Researcher: The only cysteine in YdaQ, an uncharacterized Escherichia coli protein, lies in the site this antibody Fv is modelled against.

The target sequence is MAQVIFNEEWMVEYGLMLRTGLGARQIEAYRQNCWVEGFHFKRVSPLGKPDSKRGIIWYNYPKINQFIKDS

The starting antibody is VH: EVQLVQSGAEVKKPGESLKISCKGSGYTFIMFWIGWVRQMPGKGLEWMGMIYPHANILRYSPSFQGQVTISADKSITTAYLQWSSLKASDTAMYYCARDPSMFYSKVEYPWGQGTLVTVSS VL: DIVMTQTPLSSPVTLGQPASISCRSSQSIVDSDDYTVLSWLQQRPGQPPRLLIYKVSNRFSGVPDRFSGSGAGTDFTLKISRVEAEDVGVYYCMQGLNQRLTFGGGTKVEIK

The predicted pose of the binder on its target:
């Protein structure tokens, strides 16, 4: 099968859990220990407010998949 | 056991180049930020910058941006700090360390043993 | 640049007595996960620094329980409940928000 390489494919935590099998605790541990905000994940505010505490974290799956592959 | 082992002490003259090293072992080197800290004689700690080796992401302190080059060789799990032209004011102890700010659980945060750089005429 | 201000610069203490070191950040150091990215380091004479406390109050593995960290907002404290001879050295607070670290100026703890 020809491989389609996506530079970005964004998903929320539930989607990441389904694709990777990681639990919520493991995902937080990766954010805090290894993954880089602005590269592997970002918080997006649904209302555009400057306080992003209400935002949802989106994950760049190709970057995370490459991280897992190289681990 | 996580270890950071630095290259040995250096005695240099102003204007000379220098590249010092920090070899990591006992962990997945490319997955963690590794940084450099300067300590001038009798002074406190100064963060110089850090590298995330997997994606080659660099963060420099404004005071050191353009003054040094931080790099890494993933194949030998080694980070580098490099000067193109040393000054007498570069005389200091230089430490490498994993970034303790990226910490959630029981992970070792070693510092290297230090590399003393002396720059004098 | 986030400035970290430590007081005092020097803390001479009697063995067995408490020591308290203050650190203030010039702005918020809270990350996107609501963790306050404040650490305390110890540098014994002639040694590299070592991590004592991370994320305000969490003792790193192997750090004695006489060390404790606290704080809220921009004001933080490291306490040593009973100073021992091995606690002599310089203590630094450090913030690490967005992987752009800054250190406090350091506090020298010494036995008087």
């Amino acid at each position: 099968m020809a491989q389609v390489i996506f530079n970005e494919e964004w998903m929320v935590e539930y989607g990441l859990m389904l694709r990777t099998g990681l639990g919520a605790r493991q995902i937080e541990a990766y954010r805090q220990n290894c993954w880089v905000e602005g590269f592997h994940f970002k918080r997006v505010s649904p209302l555009g407010k400057p306080d992003s505490k209400r935002g949802i974290i989106w994950y760049n799956y190709p970057k995370i998949n490459q991280f897992i592959k190289d681990s | 056991e996580v270890q950071l082992v630095q290259s040995g002490a250096e005695v240099k003259k102003p204007g000379e180049s220098l590249k010092i090293s920090c070899k990591g072992s006992g962990y997945t080197f490319i997955m963690f930020w590794i940084g450099w800290v300067r300590q001038m004689p009798g002074k406190g700690l100064e963060w110089m910058g850090m590298i995330y080796p997997h994606a080659n992401i660099l963060r420099y302190s404004p005071s050191f941006q353009g003054q040094v080059t931080i790099s890494a060789d993933k194949s030998i799990t080694t980070a580098y700090l490099q000067w193109s032209s040393l000054k007498a004011s570069d005389t200091a102890m230089y430490y490498c360390a994993r970034d303790p700010s990226m910490f959630y659980s029981k992970v070792e945060y070693p510092w290297g043993q230090g590399t003393l750089v002396t720059v004098s005429s | 640049d986030i400035v970290m201000t430590q007081t005092p610069l020097s803390s001479p203490v009697t063995l067995g007595q408490p020591a308290s070191i203050s650190c203030r950040s010039s702005q918020s150091i809270v990350d996107s996960d609501d963790y306050t990215v404040l650490s305390w380091l110890q540098q014994r004479p002639g040694q590299p620094p070592r991590l004592l406390i991370y994320k305000v109050s969490n003792r790193f593995s192997g750090v004695p329980d006489r060390f404790s960290g606290s704080g809220a907002g921009t004001d933080f404290t490291l306490k040593i409940s009973r100073v021992e001879a091995e606690d002599v050295g310089v203590y630094y607070c450090m913030q690490g928000l967005n992987q752009r670290l800054t250190f406090g100026g350091g506090t020298k703890v010494e036995i008087k």

Modeller: Every structure and outcome here is computed, with no binding measurements behind it. H: and L: mark the antibody's heavy and light chains, each numbered sequentially, and unprefixed residues, such as that cysteine, C34, belong to the target. Each candidate is compared with the template, the best design so far.

Researcher: What about H:W33->V, H:Y52->L and L:D33->W? Both heavy-chain rings touch V36, H:Y52 hydrogen-bonds to the C34 backbone, and L:D33 forms a salt bridge with R31.

Modeller: Predicted binding is reduced. No reliable pose emerges, so the new contacts are unknown, though shrinking both rings may leave V36 poorly covered.

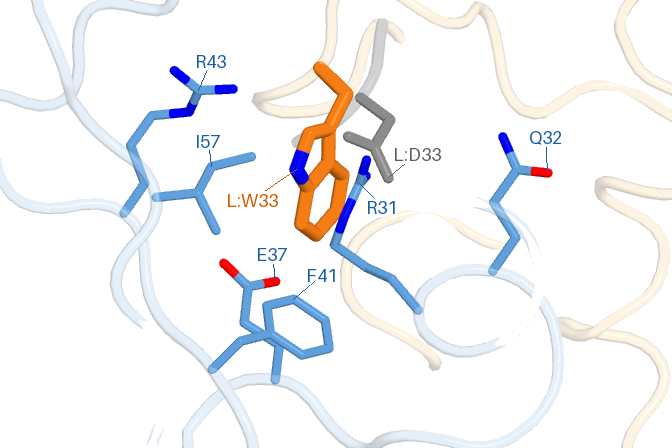
L:D33->W near R31, F41 and R43, with the old side chain gray, the new one orange and target residues blue. In every panel, a dashed line is a polar contact in that particular model; a bond that most other predictions lack is treated as absent in the text.

Researcher: And H:M31->F, H:V107->L and L:D33->F? The methionine rests on F67 and D70, the valine grazes N33, and the aspartate pairs with R31 and Q32.

Modeller: Predicted binding is essentially unchanged, so the template stays. H:F31 also reaches S71, H:L107 sits against N33, and L:F33 covers R31, F41, R43 and I57. The added packing may be offset by the lost salt bridge and hydrogen bonds to Q32 and N33.

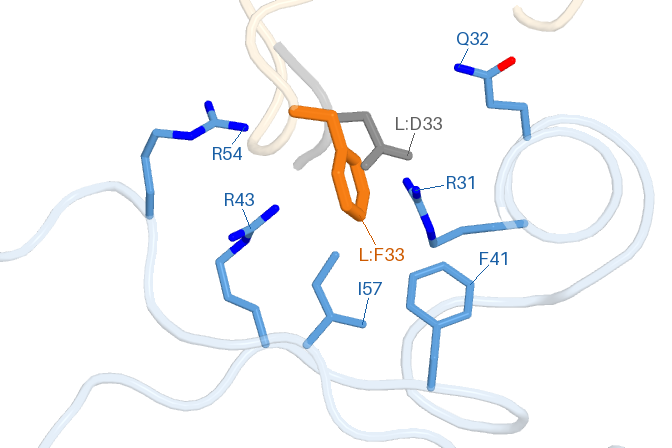
L:D33->F beside R31, F41, R43 and I57.

Researcher: How about H:H54->D, L:Y35->A and L:K55->Y? The old residues hydrogen-bond to D70, E28 and Q32, respectively.

Modeller: This candidate has reduced predicted binding and no dependable pose. Those bonds are probably disrupted, and an aspartate near D70 could be repelled.

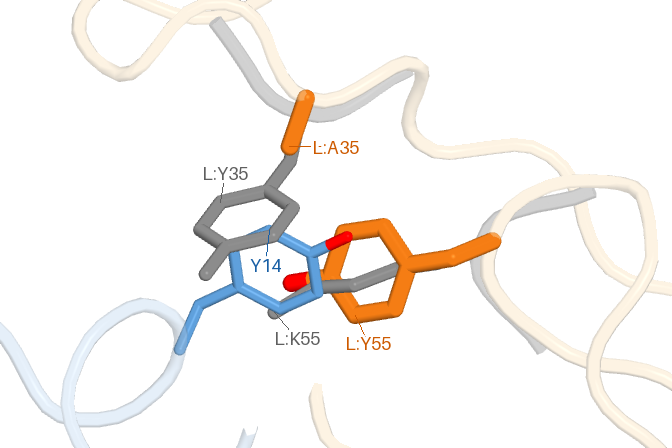
L:Y35->A and L:K55->Y with target Y14, the old binder overlaid on the new pose.

Researcher: Take H:I30->V, H:M31->R and L:Y35->N. H:I30 has no consistent partner, H:M31 touches F67 and D70, and L:Y35 meets E28 and Q32.

Modeller: Predicted binding is reduced, and the antibody's placement is uncertain. Arginine's charge may suit the nonpolar F67 poorly, while asparagine may be too short to reach E28.

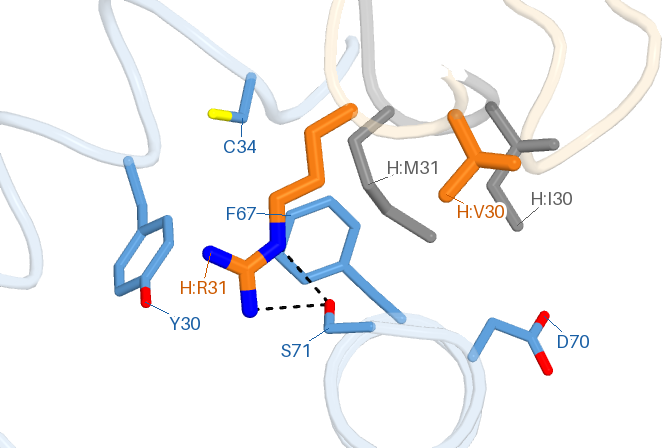
H:M31->R and H:I30->V near C34, F67 and D70.

Researcher: What follows from H:W33->L, H:Y104->T and H:S105->M? The tryptophan covers V36, the tyrosine lies along E28, A29, Q32 and N33, and the serine has no stable contact.

Modeller: The result is reduced predicted binding, without a trustworthy pose. Replacing two broad aromatic side chains plausibly costs packing surface.

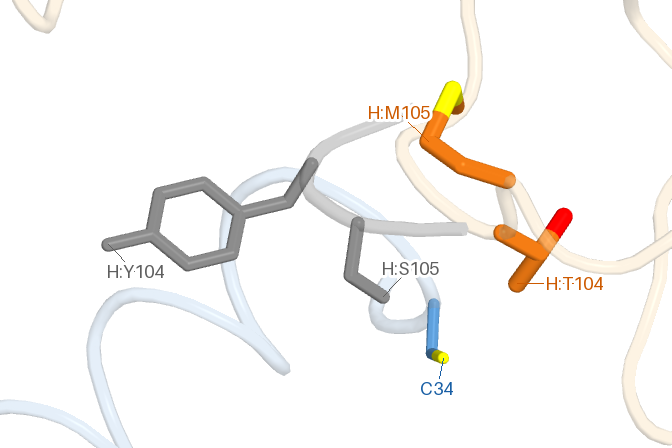
H:Y104->T and H:S105->M with C34, the old binder overlaid on the new pose.

Researcher: And H:Y52->Q, H:A55->I and H:Y104->H? In CDR-H2, H:Y52 meets C34, V36 and H40, and H:A55 touches F39. H:Y104 hydrogen-bonds to E28.

Modeller: Predicted binding is reduced here too, with no clear docking geometry. Isoleucine might crowd F39, or the tyrosines might be missed, but the effects cannot be separated.

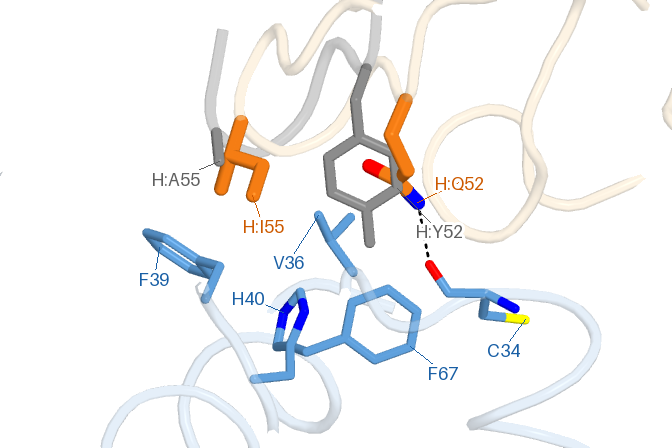
H:Y52->Q and H:A55->I near V36, F39 and H40.

Researcher: What about H:D99->Y, H:M102->Q and L:D34->G? Only the methionine, in CDR-H3, makes regular contact, lying against Q32, N33 and C34.

Modeller: Predicted binding is improved, and this becomes the template. The pose shifts, H:Q102 makes a backbone-to-backbone hydrogen bond with Q32, and H:I30, H:M31 and H:H54 gain packing on D70, C34 and F67, respectively, although some hydrogen bonds disappear. H:Y99 and L:G34 find no lasting partners. The heavy chain may simply sit better, but no single substitution can take credit.

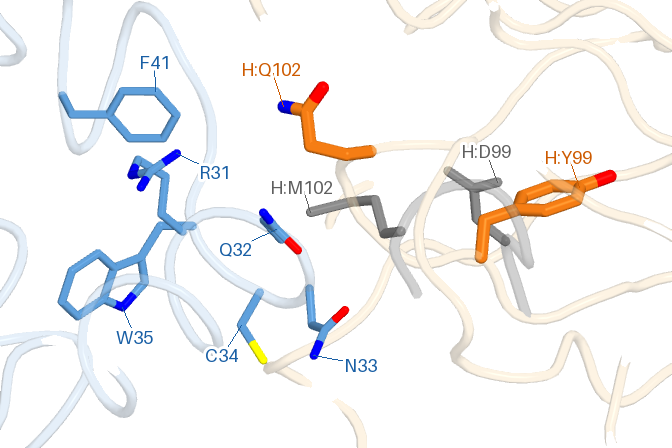
H:M102->Q and H:D99->Y with Q32, N33 and C34.

Researcher: How about H:P100->N, H:S101->N and L:Q99->W? The proline brushes Q32 and N33, the serine bonds to the N33 and W35 backbone, and the glutamine skims V36.

Modeller: Predicted binding is greatly reduced, and no convincing pose remains. Losing proline may loosen CDR-H3, while the larger side chains may fit badly.

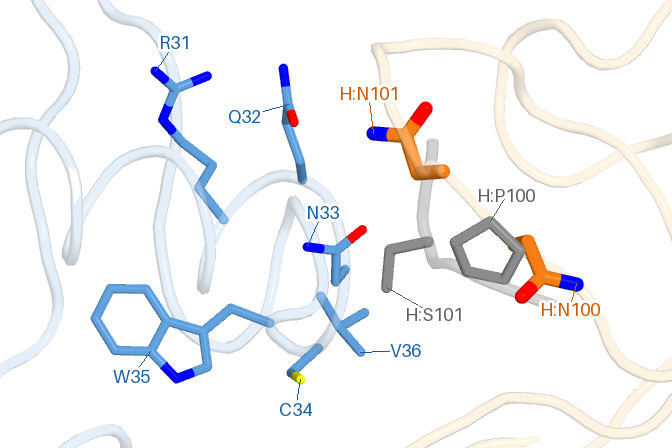
H:S101->N and H:P100->N beside the stretch from R31 to V36.

Researcher: Consider H:M31->N, H:P100->S and L:D33->Q. In this template, H:M31 touches C34 and F67, H:P100 grazes Q32 and N33, and L:D33 forms its salt bridge with R43.

Modeller: That leaves predicted binding about unchanged. H:N31 keeps both partners and hydrogen-bonds to S71, H:S100 touches N33, and L:Q33 bonds to R31. New hydrogen bonds, including some from H:S101, may only balance the lost bonds to R43. The template stays.

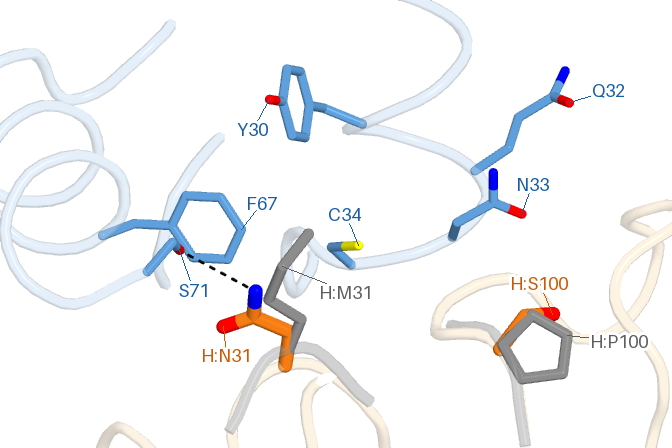
H:M31->N and H:P100->S near N33, C34, F67 and S71.

Researcher: And H:M31->L, H:Y52->V and H:S101->L? The methionine touches C34 and F67, the tyrosine meets C34, V36 and H40, and the serine bonds to N33 and W35.

Modeller: Predicted binding is roughly unchanged, and none is kept. H:L31 retains its partners, H:V52 touches only V36, and H:L101 rests on C34. That packing, with new hydrogen bonds from H:Y104 and L:S32, may compensate for the lost bonds to the target backbone.

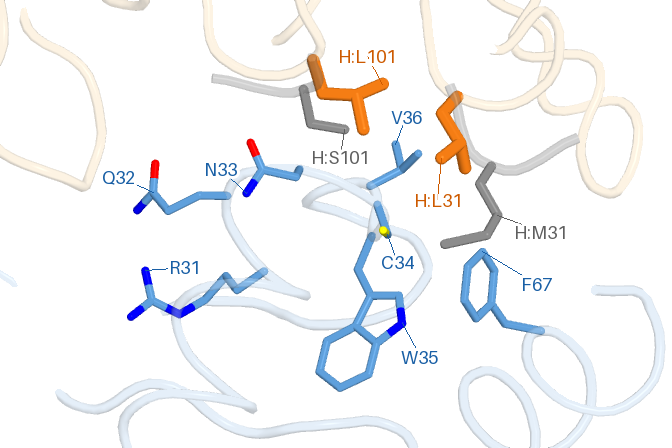
H:S101->L and H:M31->L near N33, C34, W35 and F67.

Researcher: What of H:M31->F, H:Y109->R and L:D33->F? H:M31 sits on C34 and F67, H:Y109 has no regular partner, and L:D33 pairs with R43.

Modeller: Predicted binding is slightly improved, and all three carry forward. H:F31 adds D70 and S71, L:F33 lies against R31, F41 and I57, and H:R109 makes no lasting contact. Wider aromatic coverage may help, though both phenylalanines appear in an earlier neutral candidate, so any benefit seems to depend on context.

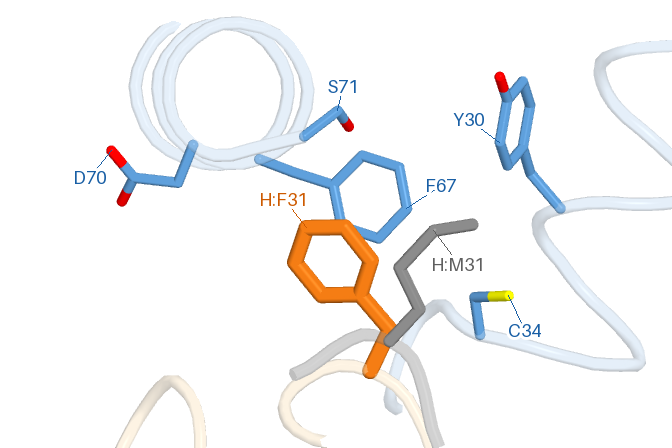
H:M31->F beside C34, F67, D70 and S71.

Researcher: Take H:F31->M, H:K106->E and H:V107->T. The ring spans C34, F67, D70 and S71, the lysine brushes Q32, and the valine touches N33.

Modeller: With predicted binding effectively unchanged, the template holds. H:M31 gives up D70 and S71, while the other two positions keep their contacts. H:I30 and H:H54 regain packing on D70 and F67, perhaps covering for the ring.

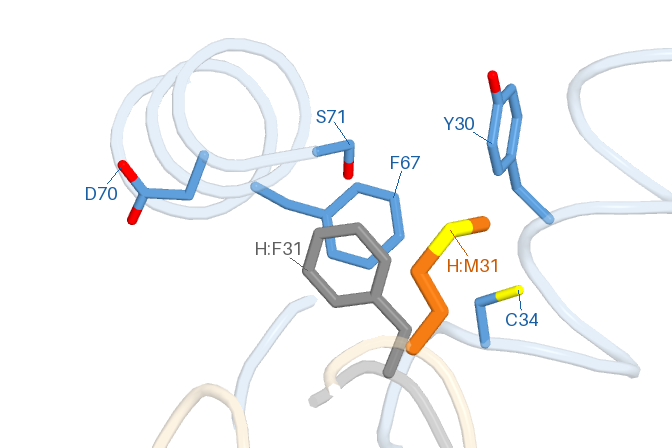
H:F31->M beside C34, F67, D70 and S71.

Researcher: What about H:Q102->G, H:V107->L and L:Y35->D? The glutamine touches Q32 and bonds to its backbone, the valine meets N33, and the tyrosine now lacks a steady partner.

Modeller: This gives improved predicted binding and a new template. H:G102 keeps the backbone bond, H:L107 stays on N33, and L:D35 has no consistent contact. The H:S101 side chain gains hydrogen bonds to the R31, N33 and C34 backbone. Glycine's flexibility may let this neighbour settle in, though its effect is not isolated.

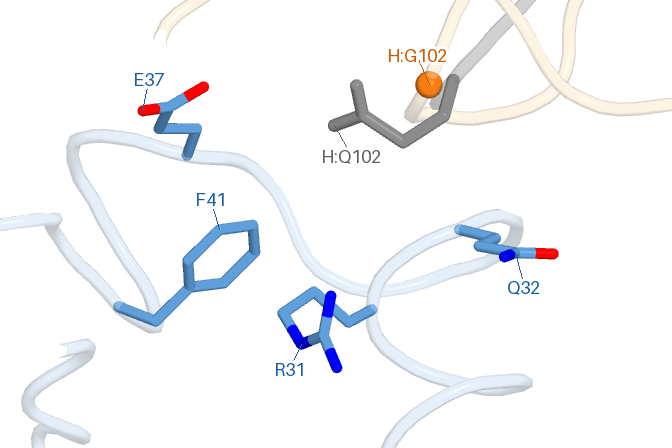
H:Q102->G near R31, Q32, E37 and F41.

Researcher: And H:F32->Y, H:S101->A and H:L107->P? The phenylalanine touches N33 and C34, the serine bonds to the backbone of R31, N33, C34 and W35, and the leucine meets N33.

Modeller: Predicted binding is sharply reduced. H:A101 keeps its packing and main-chain bond but has no hydroxyl for the other bonds. H:Y32 only skims its partners, H:F31 loses C34, and H:P107 still touches N33. The missing hydroxyl may matter in this template, but leucine is tolerated there in an earlier candidate, so looser CDR-H1 packing or proline's rigidity could also be responsible.

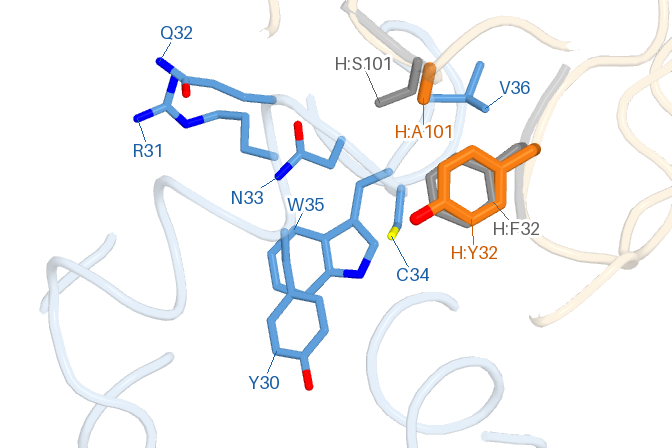
H:S101->A and H:F32->Y near R31, N33, C34 and W35.

Researcher: How about H:S101->D, L:D31->N and L:Q99->V? The serine has those same bonds, the L:D31 backbone bonds to S52, and L:Q99 bonds to the E37 backbone.

Modeller: Predicted binding is greatly reduced, with no reliable pose. Aspartate's carboxylate cannot donate hydrogen bonds and is probably costly to bury beside backbone carbonyls, while valine's side chain cannot bond to E37.

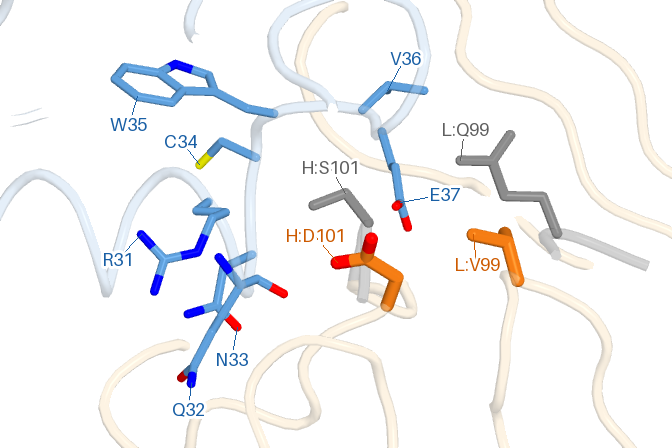
H:S101->D and L:Q99->V beside the stretch from R31 to E37.

Researcher: Which design comes out best overall?

Modeller: It is the template carrying H:M31->F, H:D99->Y, H:M102->G, H:V107->L, H:Y109->R, L:D33->F, L:D34->G and L:Y35->D. Its predicted binding is greatly improved over the start, with moderate confidence in the modelled interface.

Its sequence is VH: EVQLVQSGAEVKKPGESLKISCKGSGYTFIFFWIGWVRQMPGKGLEWMGMIYPHANILRYSPSFQGQVTISADKSITTAYLQWSSLKASDTAMYYCARYPSGFYSKLERPWGQGTLVTVSS VL: DIVMTQTPLSSPVTLGQPASISCRSSQSIVDSFGDTVLSWLQQRPGQPPRLLIYKVSNRFSGVPDRFSGSGAGTDFTLKISRVEAEDVGVYYCMQGLNQRLTFGGGTKVEIK

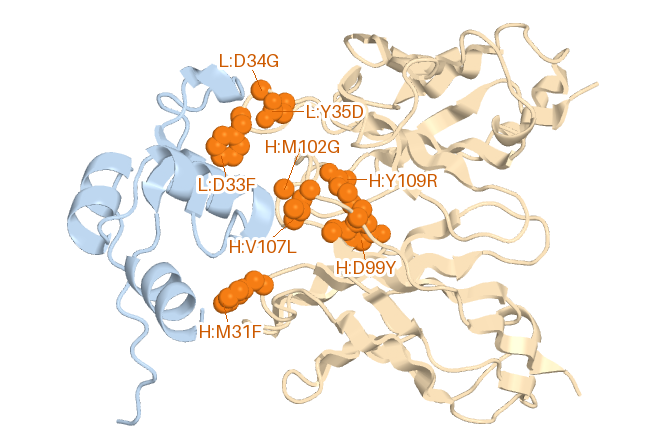
The whole final complex, with the target pale blue, the binder pale orange and side chains differing from the start as orange spheres.

Researcher: What does this target want from a binder?

Modeller: The predictions favor a CDR-H3 that follows the target backbone from R31 to W35, with a small hydrogen-bond donor at H:101, glycine at H:102 and a side chain against N33 at H:107. Around it, they favor aromatic residues at H:32 and H:33 over N33, C34 and V36, nonpolar H:A55 and H:I57 against F39, and polar H:H54, L:S32 and L:Q99 to meet D70, R43 and E37. Phenylalanines fit at H:31 against F67 and at L:33 against F41 and I57, though any predicted gain is modest and both positions accept alternatives.

They argue against charge at H:101, an acid facing D70, and removing several interface aromatics together. Each of those cautions is inferred from substitutions made in groups.